Target, a bacterial type II toxin-antitoxin system RelE/ParE family toxin: MQRWKIAFYENEDGNYPVQDYLFDGKNETDFIVIFNVIQRLSRIGQYLLDTNMAKRLGGDLYELRKNRHRIIYAQDGDRFILLSAFLKKTQKTPTKELIRAKKHLEKYRKTGKCLEFNIPDSR

Starting binder, a nanobody (VHH): QVQLVESGGGSVQAGGSLRLSCAASGYTLSRAWIGWFRQAPGKEREGVAALSARRDKTYYADSVKGRFTVSLDNAKNTVYLQMNSLKPEDTALYYCAASLVPLGDWSDEYYYAYWGQGTQVTVSA

Predicted complex (target, then binder):
């Protein structure tokens, strides 16, 4: 399968909200499972939507899912942009998280700013 | 793209000290996990030390605890490995490695996506 590029959205302050979310976790084992989902996205792309690890949100937005972690992303050509992240509290994605992700996507489309990063191959 | 360049290797007598440097370009190391690995001739590469400034965490292999110290200079975007009380068993090619995401195991090279070319450390009896 074609390998896809993965990048963190960069905000106006030069920070990466999704990277910051991943590093703010207190349980390294917990973040390994969401890392595995990102790794799988990079390998199979949107075929991930055929699994419980991703779903469509509408408006060019998609969501990675593992345990309580949620990462909202969009596709830009051969690249997936990780826009925002949050911990699940309810079954539905909160409206505030959708609004935040839409704003991040609009800013990304205007600036093109992101940080691509390498992901090790699956073991 | 992140690039890592190690330096500071050399030859030293047992009991001596060396400081290795790992200079990075393309990314700010204070936002990454940085690991030091080593490979002696005929041996598998092994984790020596690791650091995350943003998580305020360091790790060391049991064989180097109390002798080696990992640190970060943000202004130079450079990680150091201070190696004191060196032993002949520390003779190896030393590598710097980085991950832009959290690690599952600080000592498992699988998790580090970026690697330097290595710098040789030789400790004579």
């Amino acid at each position: 399968m074609q390998r896809w590029k993965i990048a963190f959205y960069e905000n106006e302050d030069g920070n990466y909200p999704v990277q910051d979310y991943l590093f703010d976790g207190k349980n390294e084992t917990d973040f390994i499972v969401i890392f595995n989902v990102i790794q799988r996205l990079s390998r199979i792309g949107q075929y991930l939507l055929d699994t419980n690890m991703a779903k469509r949100l509408g408006g060019d937005l998609y969501e990675l899912r593992k345990n309580r972690h949620r990462i909202i992303y969009a596709q830009d050509g051969d690249r997936f942009i990780l826009l925002s992240a949050f911990l699940k509290k309810t079954q539905k994605t909160p409206t505030k998280e959708l609004i935040r992700a839409k704003k991040h996507l609009e800013k990304y489309r205007k600036t093109g700013k992101c940080l691509e990063f390498n992901i090790p191959d699956s073991r | 793209q992140v690039q890592l360049v190690e330096s500071g290797g050399g030859s030293v007598q047992a009991g001596g000290s060396l400081r290795l440097s790992c200079a990075a370009s393309g990314y700010t190391l204070s936002r990454a996990w940085i690991g030091w690995f080593r490979q002696a001739p005929g041996k598998e590469r092994e984790g020596v030390a690791a650091l995350s400034a943003r998580r305020d965490k360091t790790y060391y292999a049991d064989s180097v605890k109390g002798r080696f110290t990992v640190s970060l200079d943000n202004a130079k975007n450079t990680v150091y490995l201070q190696m004191n009380s060196l032993k002949p068993e520390d003779t190896a090619l030393y590598y710097c490695a980085a991950s832009l995401v959290p690690l599952g195991d600080w000592s498992d090279e699988y998790y580090y996506a970026y690697w330097g070319q290595g710098t040789q450390v030789t400790v004579s009896a």

The target site combines helical residues, including Q19, F23, F31, F35 and Q39, with strand residues such as F8 and several loops, among them the tail from F117 to R123. Numbering is sequential along each chain, not by an antibody scheme. All structures and outcomes here are computed, not measured. Each variant is made from the incumbent, the best design so far, and compared with it.

## Variant 1

Problem: Binder Y110, in CDR3, hydrogen-bonds to target Q39 and the D121 backbone and lies against P120 and R123. What does Y110L do?

Solution: The modelled interaction gets much weaker. Leucine touches target D121, S122 and R123 but makes neither hydrogen bond, suggesting that tyrosine's ring and hydroxyl are needed to bridge helix and tail.

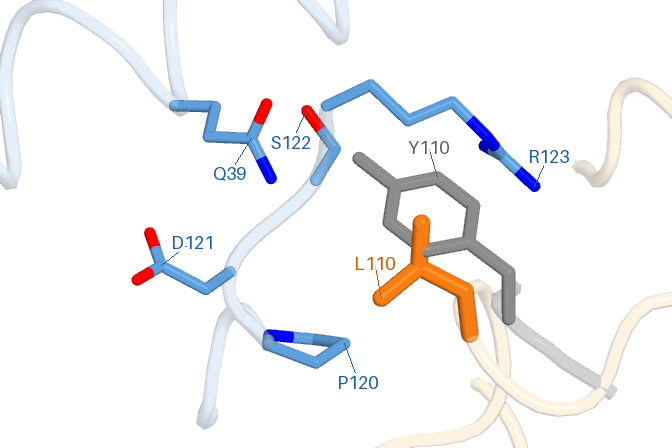
Y110L by target Q39, P120, D121 and R123, with the old side chain gray, the new one orange and target residues blue. These views use one predicted model apiece and draw its polar contacts as dashes; the text follows the consensus of the predictions, so the two can differ.

## Variant 2

Problem: Binder V101, in CDR3, rests against target F35 and F117. How does V101I fare?

Solution: It outperforms the start in silico and becomes the incumbent. Isoleucine keeps both contacts and adds target F8, F31 and I119, while binder Y111 gains target F35. The extra carbon probably fills a hydrophobic pocket more completely.

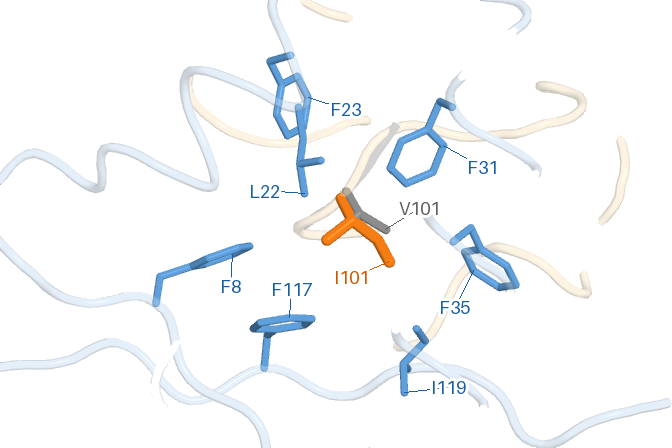
V101I among target F8, F31, F35, F117 and I119.

## Variant 3

Problem: Binder R31 (CDR1) hydrogen-bonds to target N15. Binder R55 (CDR2) bonds to the target backbone at L22 and F23 and forms a salt bridge with E28. What follows from R31I+R55F?

Solution: The predicted effect is negative. Binder I31 meets target Q19, and binder F55 meets target F23, D24 and G25. These contacts may not repay the lost polar ones, though this pair cannot show which edit is responsible.

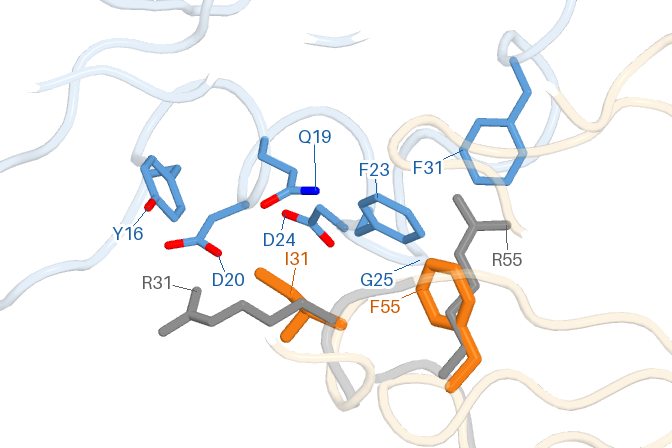
R31I+R55F near target Q19, F23, D24 and G25.

## Variant 4

Problem: Binder R54 (CDR2) pairs with target D20 and touches F23, while binder Y110 links target F35 and Q39 to the tail. How does R54Q+Y110M compare?

Solution: It is expected to be a weaker binder. Glutamine retains only target F23, methionine touches only target S122, and binder D108 loses its salt bridge to target R123. Lost polar bonds at either edited position could be the cause.

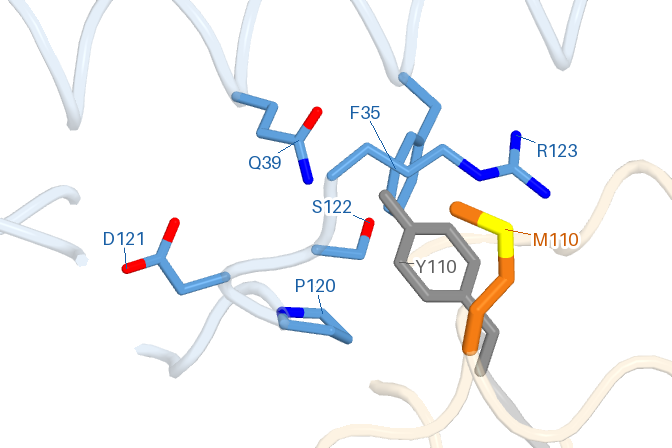
Y110M beside target F35, Q39, S122 and R123.

## Variant 5

Problem: Next to binder Y110 and its bonds to target Q39 and D121, binder Y111 leans on target I32 and F35. What happens with Y110H+Y111R?

Solution: The variant underperforms by a wide margin in silico. Histidine keeps only target R123, and arginine merely grazes target I32, F35 and P120. The binder's D108 salt bridge and I101's contact with target F8 also go. Two polar replacements probably cover this largely hydrophobic surface poorly.

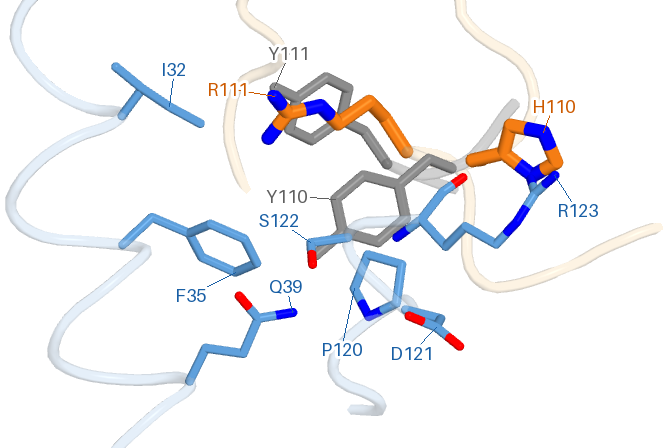
Y110H+Y111R with target I32, F35, P120 and R123.

## Variant 6

Problem: In CDR3, binder Y110 and Y114 hydrogen-bond to the target backbone at D121 and N118, respectively. What is the effect of Y110D+Y114F?

Solution: The predicted effect is strongly negative. The binder cannot be placed reliably, so its contacts are unknown. Losing both hydroxyls and one ring plausibly loosens its hold on the tail.

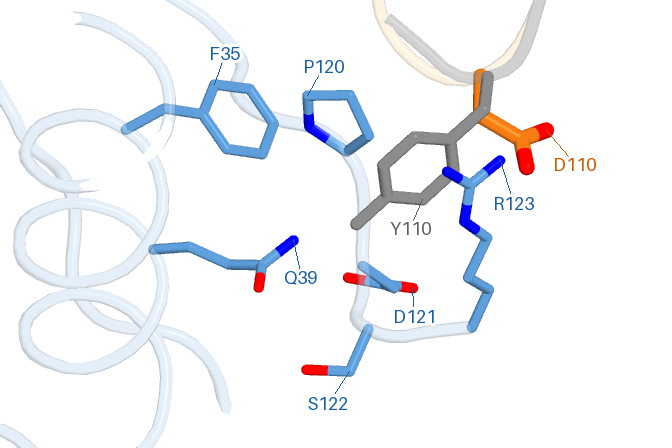
Y110D, laid onto the earlier design's pose, near target F35, Q39, D121 and R123.

## Variant 7

Problem: Binder G104, in CDR3, only brushes target I32. What does G104M bring?

Solution: The modelled interaction gets weaker. Methionine gains packing against target F31 and I32, so the contacts do not explain the result. A long, flexible side chain may be costly to accommodate here.

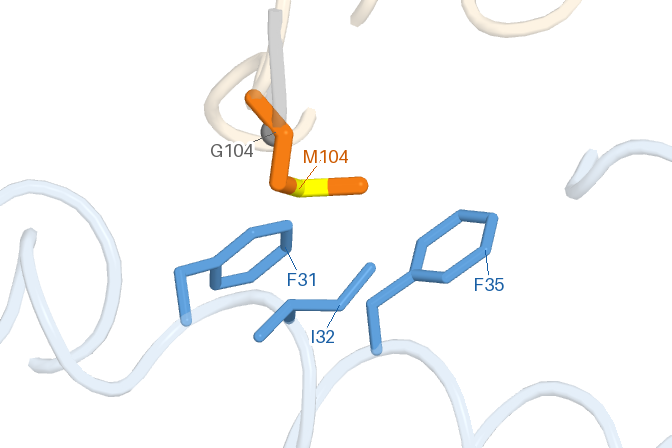
G104M next to target F31, I32 and F35.

## Variant 8

Problem: Binder L100, in CDR3, sits against target F117, and its backbone hydrogen-bonds to target Q19. How does L100T perform?

Solution: It is expected to be a far weaker binder, and no dependable pose emerges. Threonine is shorter, polar and branched near the backbone, so it may lose the packing or distort the loop.

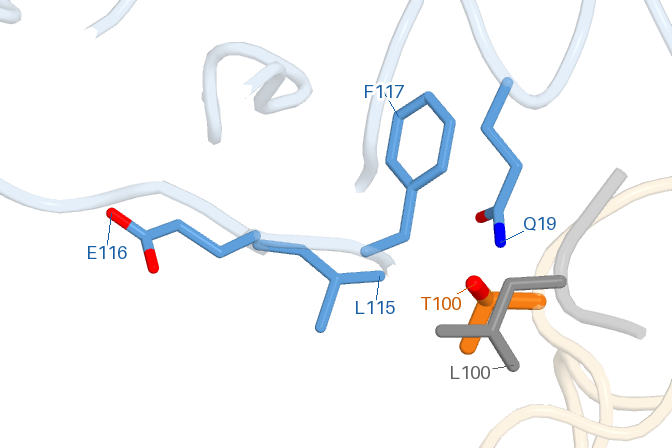
L100T with target Q19, L115, E116 and F117.

## Variant 9

Problem: Binder S99, in CDR3, scarcely reaches target F23, while binder Y110 spans target F35, Q39 and the tail. What comes of S99M+Y110E?

Solution: The modelled interaction gets far weaker, and the binder's placement is uncertain. Glutamate probably cannot replace an aromatic ring even with target R123 nearby, although added bulk at binder position 99 may contribute.

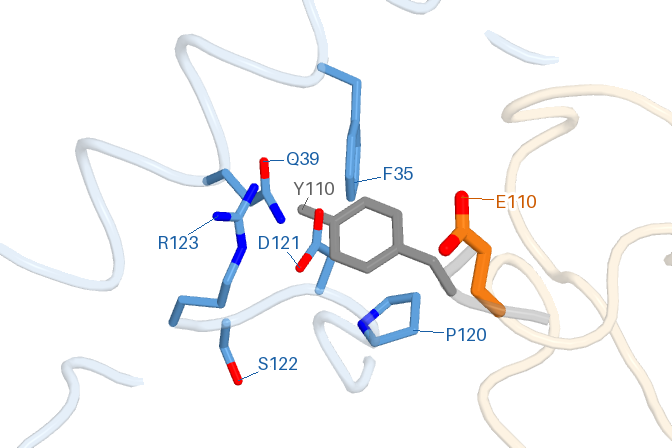
Y110E near target F35, Q39, P120 and R123.

## Variant 10

Problem: Binder L103, in CDR3, makes only glancing contact with target F31. What does L103D do?

Solution: It underperforms heavily in silico. Aspartate finds no lasting partner, binder W33 loses target F23, and binder Y110 loses its bond to target D121. A charge beside the hydrophobic patch may disturb the loop or the whole docking arrangement.

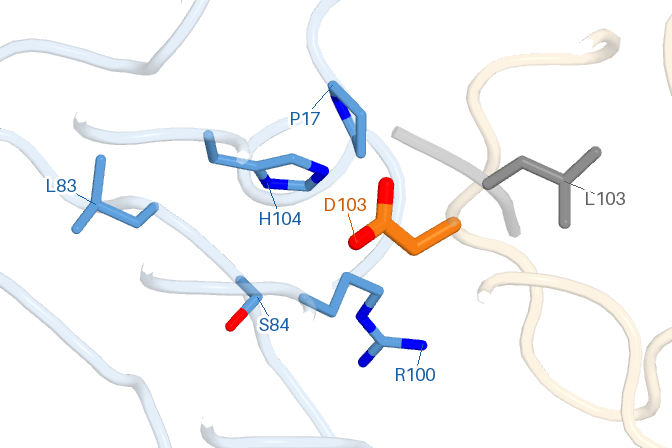
L103D, with the old binder laid onto the new pose, near target P17, L83, S84, R100 and H104.

## Variant 11

Problem: Binder L103 still sits at the edge of target F31. What about L103R?

Solution: The predicted effect is negative. Arginine skims target I32, and binder R31 gains a bond to the target G14 backbone. The contacts explain little, but the cost of both charges suggests that this position prefers a nonpolar residue.

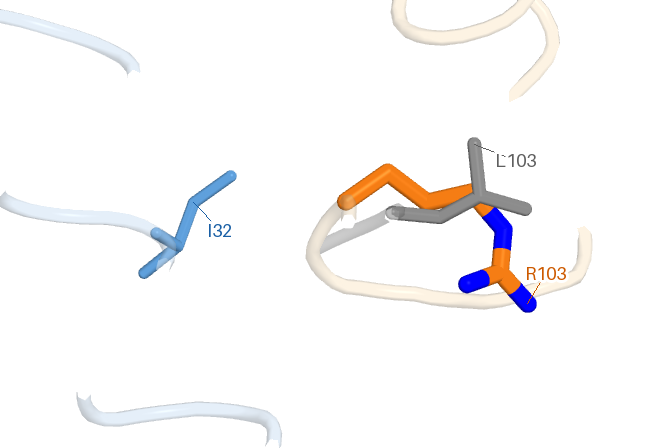
L103R beside target I32.

## Variant 12

Problem: Binder R31 bonds to target N15, and binder Y110 to target Q39 and D121. How does R31T+Y110Q fare?

Solution: A much weaker binder is expected. Threonine hardly reaches target Q19 and F23, and glutamine just brushes target P120. As in every earlier Y110 variant, losing tyrosine is a likely cause, though it is not isolated here.

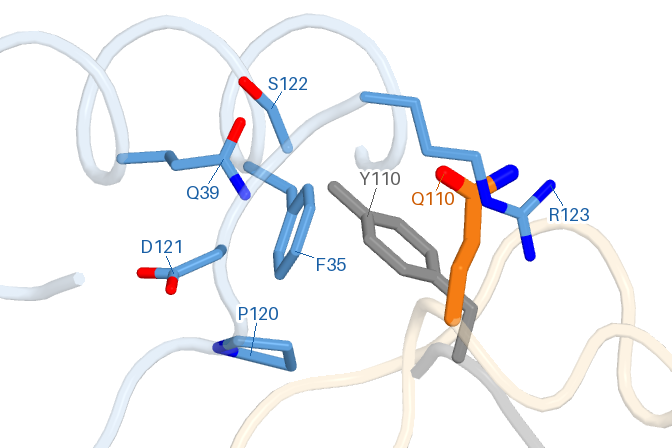
Y110Q with target F35, Q39, P120 and D121.

## Variant 13

Problem: In CDR2, binder S52 lightly touches target F23, and binder R55 bonds to target E28 and the L22 and F23 backbone. What results from S52V+R55M?

Solution: The modelled interaction gets stronger, and both edits enter the incumbent. Valine and methionine pack against target F23, methionine also reaches target F31, and binder W33 shifts from the first ring to the second. Covering these rings seems to outweigh the lost polar bonds, though neither edit is tested alone.

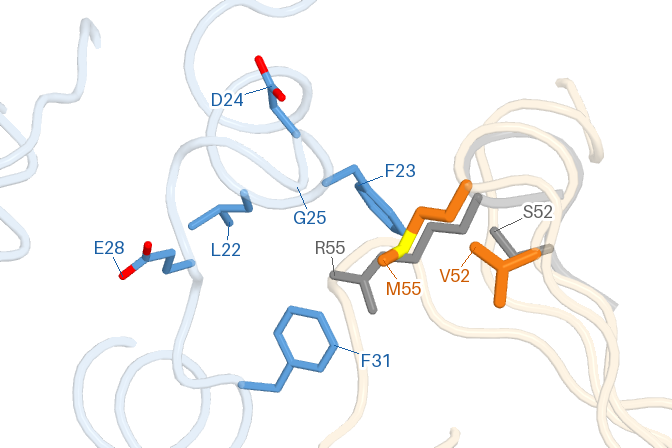
S52V+R55M around target L22, F23, E28 and F31.

## Variant 14

Problem: Binder I101 nestles among target F8, F35, F117 and I119. How does I101H compare?

Solution: The predicted effect is large and negative. Histidine touches target F35, F117 and P120 but loses F8 and I119, and binder W33 and M55 leave target F31. A flat, polar ring probably suits this pocket poorly.

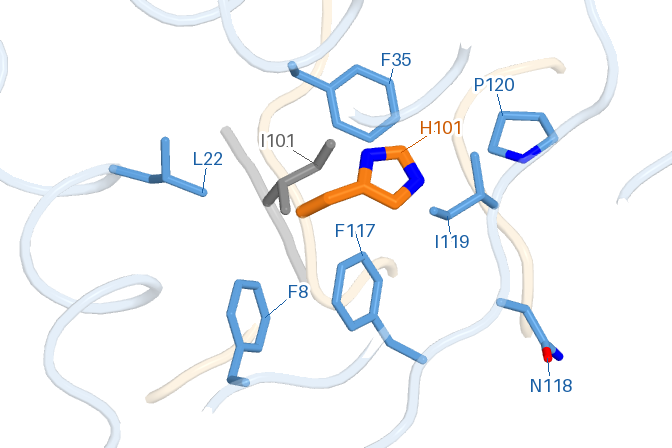
I101H among target F8, F35, F117, I119 and P120.

## Variant 15

Problem: Binder R31 hydrogen-bonds to target N15 and the G14 backbone. What does R31I do alone?

Solution: The predicted effect is about neutral, so the incumbent stays. Isoleucine lies against target Y16 and Q19, and its backbone bonds to Q19, while binder Y27 loses target Q19 and L115. Gains and losses apparently cancel, hinting that R55F was the costlier edit in variant 3, albeit in a different background.

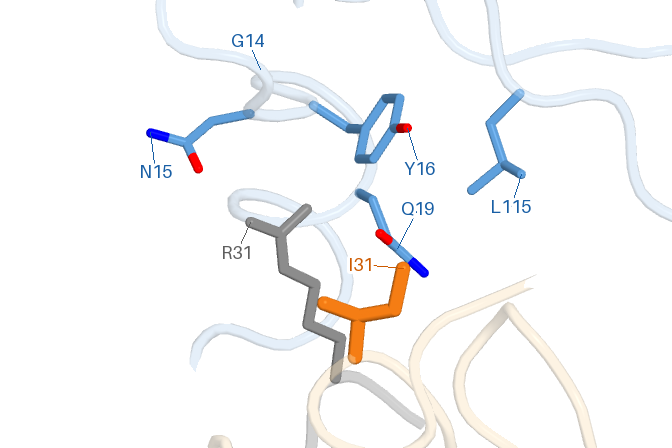
R31I near target G14, N15, Y16 and Q19.

## Variant 16

Problem: Binder Y27, in CDR1, bonds to target Q19 and touches L115, while binder G104 grazes target F31 and I32. What happens with Y27L+G104P?

Solution: The pair outperforms the incumbent in silico and is carried forward. Leucine has no stable target contact, while proline settles on target I32. Binder R31 gains target Y16 and Q19, and binder R54 adds a salt bridge to target D24. Proline may stiffen CDR3 in a useful shape, but either edit could account for the gain.

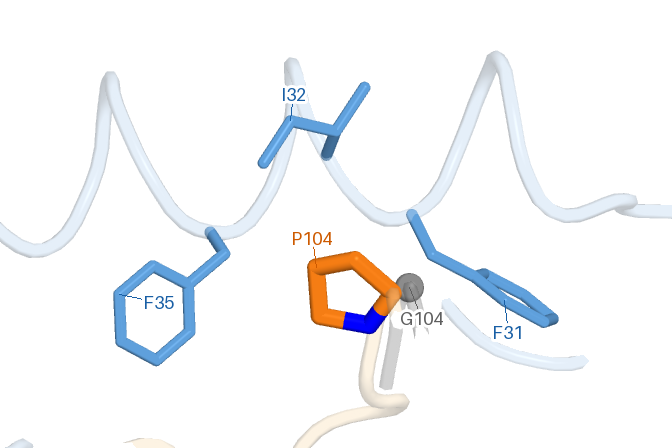
G104P beside target F31, I32 and F35.

## Variant 17

Problem: Binder L103 brushes target F31, and binder Y111 rests on target F35. How does L103W+Y111R perform?

Solution: The modelled interaction gets much weaker. Tryptophan packs against target I32 and F35, but arginine only skims target Q39, P120 and S122, and binder W33 and M55 lose target F31. Y111R also appears in variant 5, which casts suspicion on it, though tryptophan's bulk may displace its neighbours.

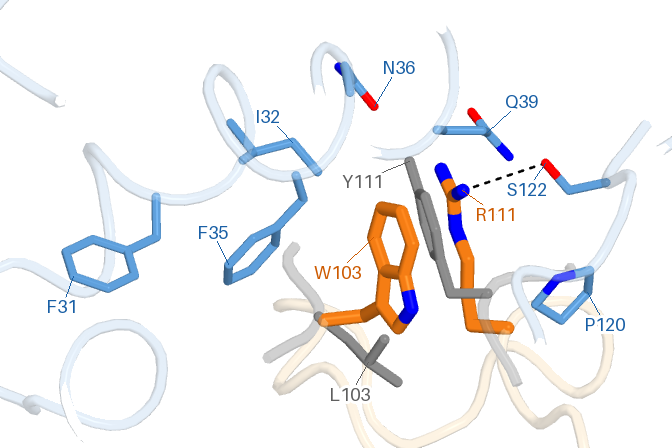
L103W+Y111R with target F31, I32, F35, Q39 and P120.

## Variant 18

Problem: Binder M55 covers target F23 and F31, and binder Y114 touches target N118 and bonds to its backbone. What is the effect of M55V+Y114F?

Solution: The variant underperforms in silico. Valine only just reaches target F23 and F31, phenylalanine holds no steady contact, and binder Y110 loses target F35 and Q39. Shorter reach, the missing hydroxyl or both may outweigh a new salt bridge between binder K57 and target E28.

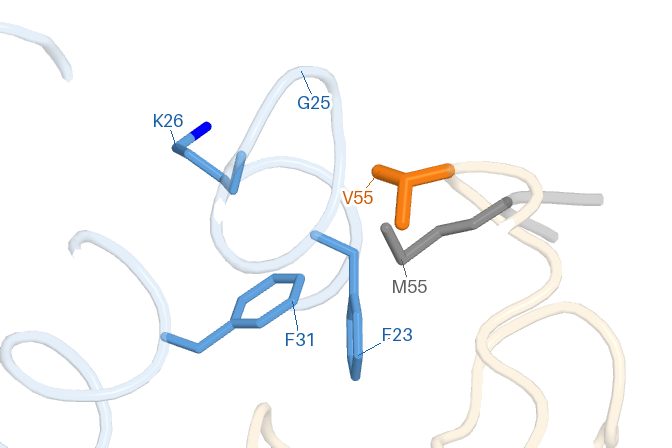
M55V near target F23, G25, K26 and F31.

## What the predictions favor

The best design carries Y27L+S52V+R55M+V101I+G104P. Its interface is modelled with confidence, and it is expected to be a far stronger binder than the start.

Final sequence: QVQLVESGGGSVQAGGSLRLSCAASGLTLSRAWIGWFRQAPGKEREGVAALVARMDKTYYADSVKGRFTVSLDNAKNTVYLQMNSLKPEDTALYYCAASLIPLPDWSDEYYYAYWGQGTQVTVSA

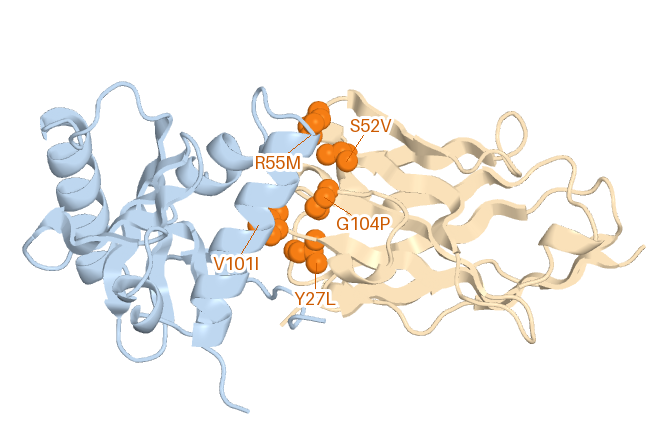
The final complex, with the target pale blue, the binder pale orange and side chains that differ from the start as orange spheres.

The predictions favor a closely fitted hydrophobic centre. Binder I101 fills the pocket lined by target F8, L22, F35, F117 and I119, flanked by binder L100 and P102. Binder W33, V52 and M55 together cover target F23 and F31, while binder P104 and Y111 rest on target I32 and F35, respectively.

Around that centre they favor polar anchors, above all binder Y110, which bonds to target Q39 and D121. The best design also keeps binder Y114 on target N118, binder R54 on target D20 and D24, and binder D108 on target R123. CDR1 looks more tolerant, with arginine and isoleucine about equal at position 31.

In the binder, the predictions argue against replacing Y110, putting polar residues at 100 or 101, placing a charge at 103 or using methionine at 104. Arginine at 111, phenylalanine at 114 and valine or phenylalanine at 55 also look unfavorable, although that evidence comes only from paired edits.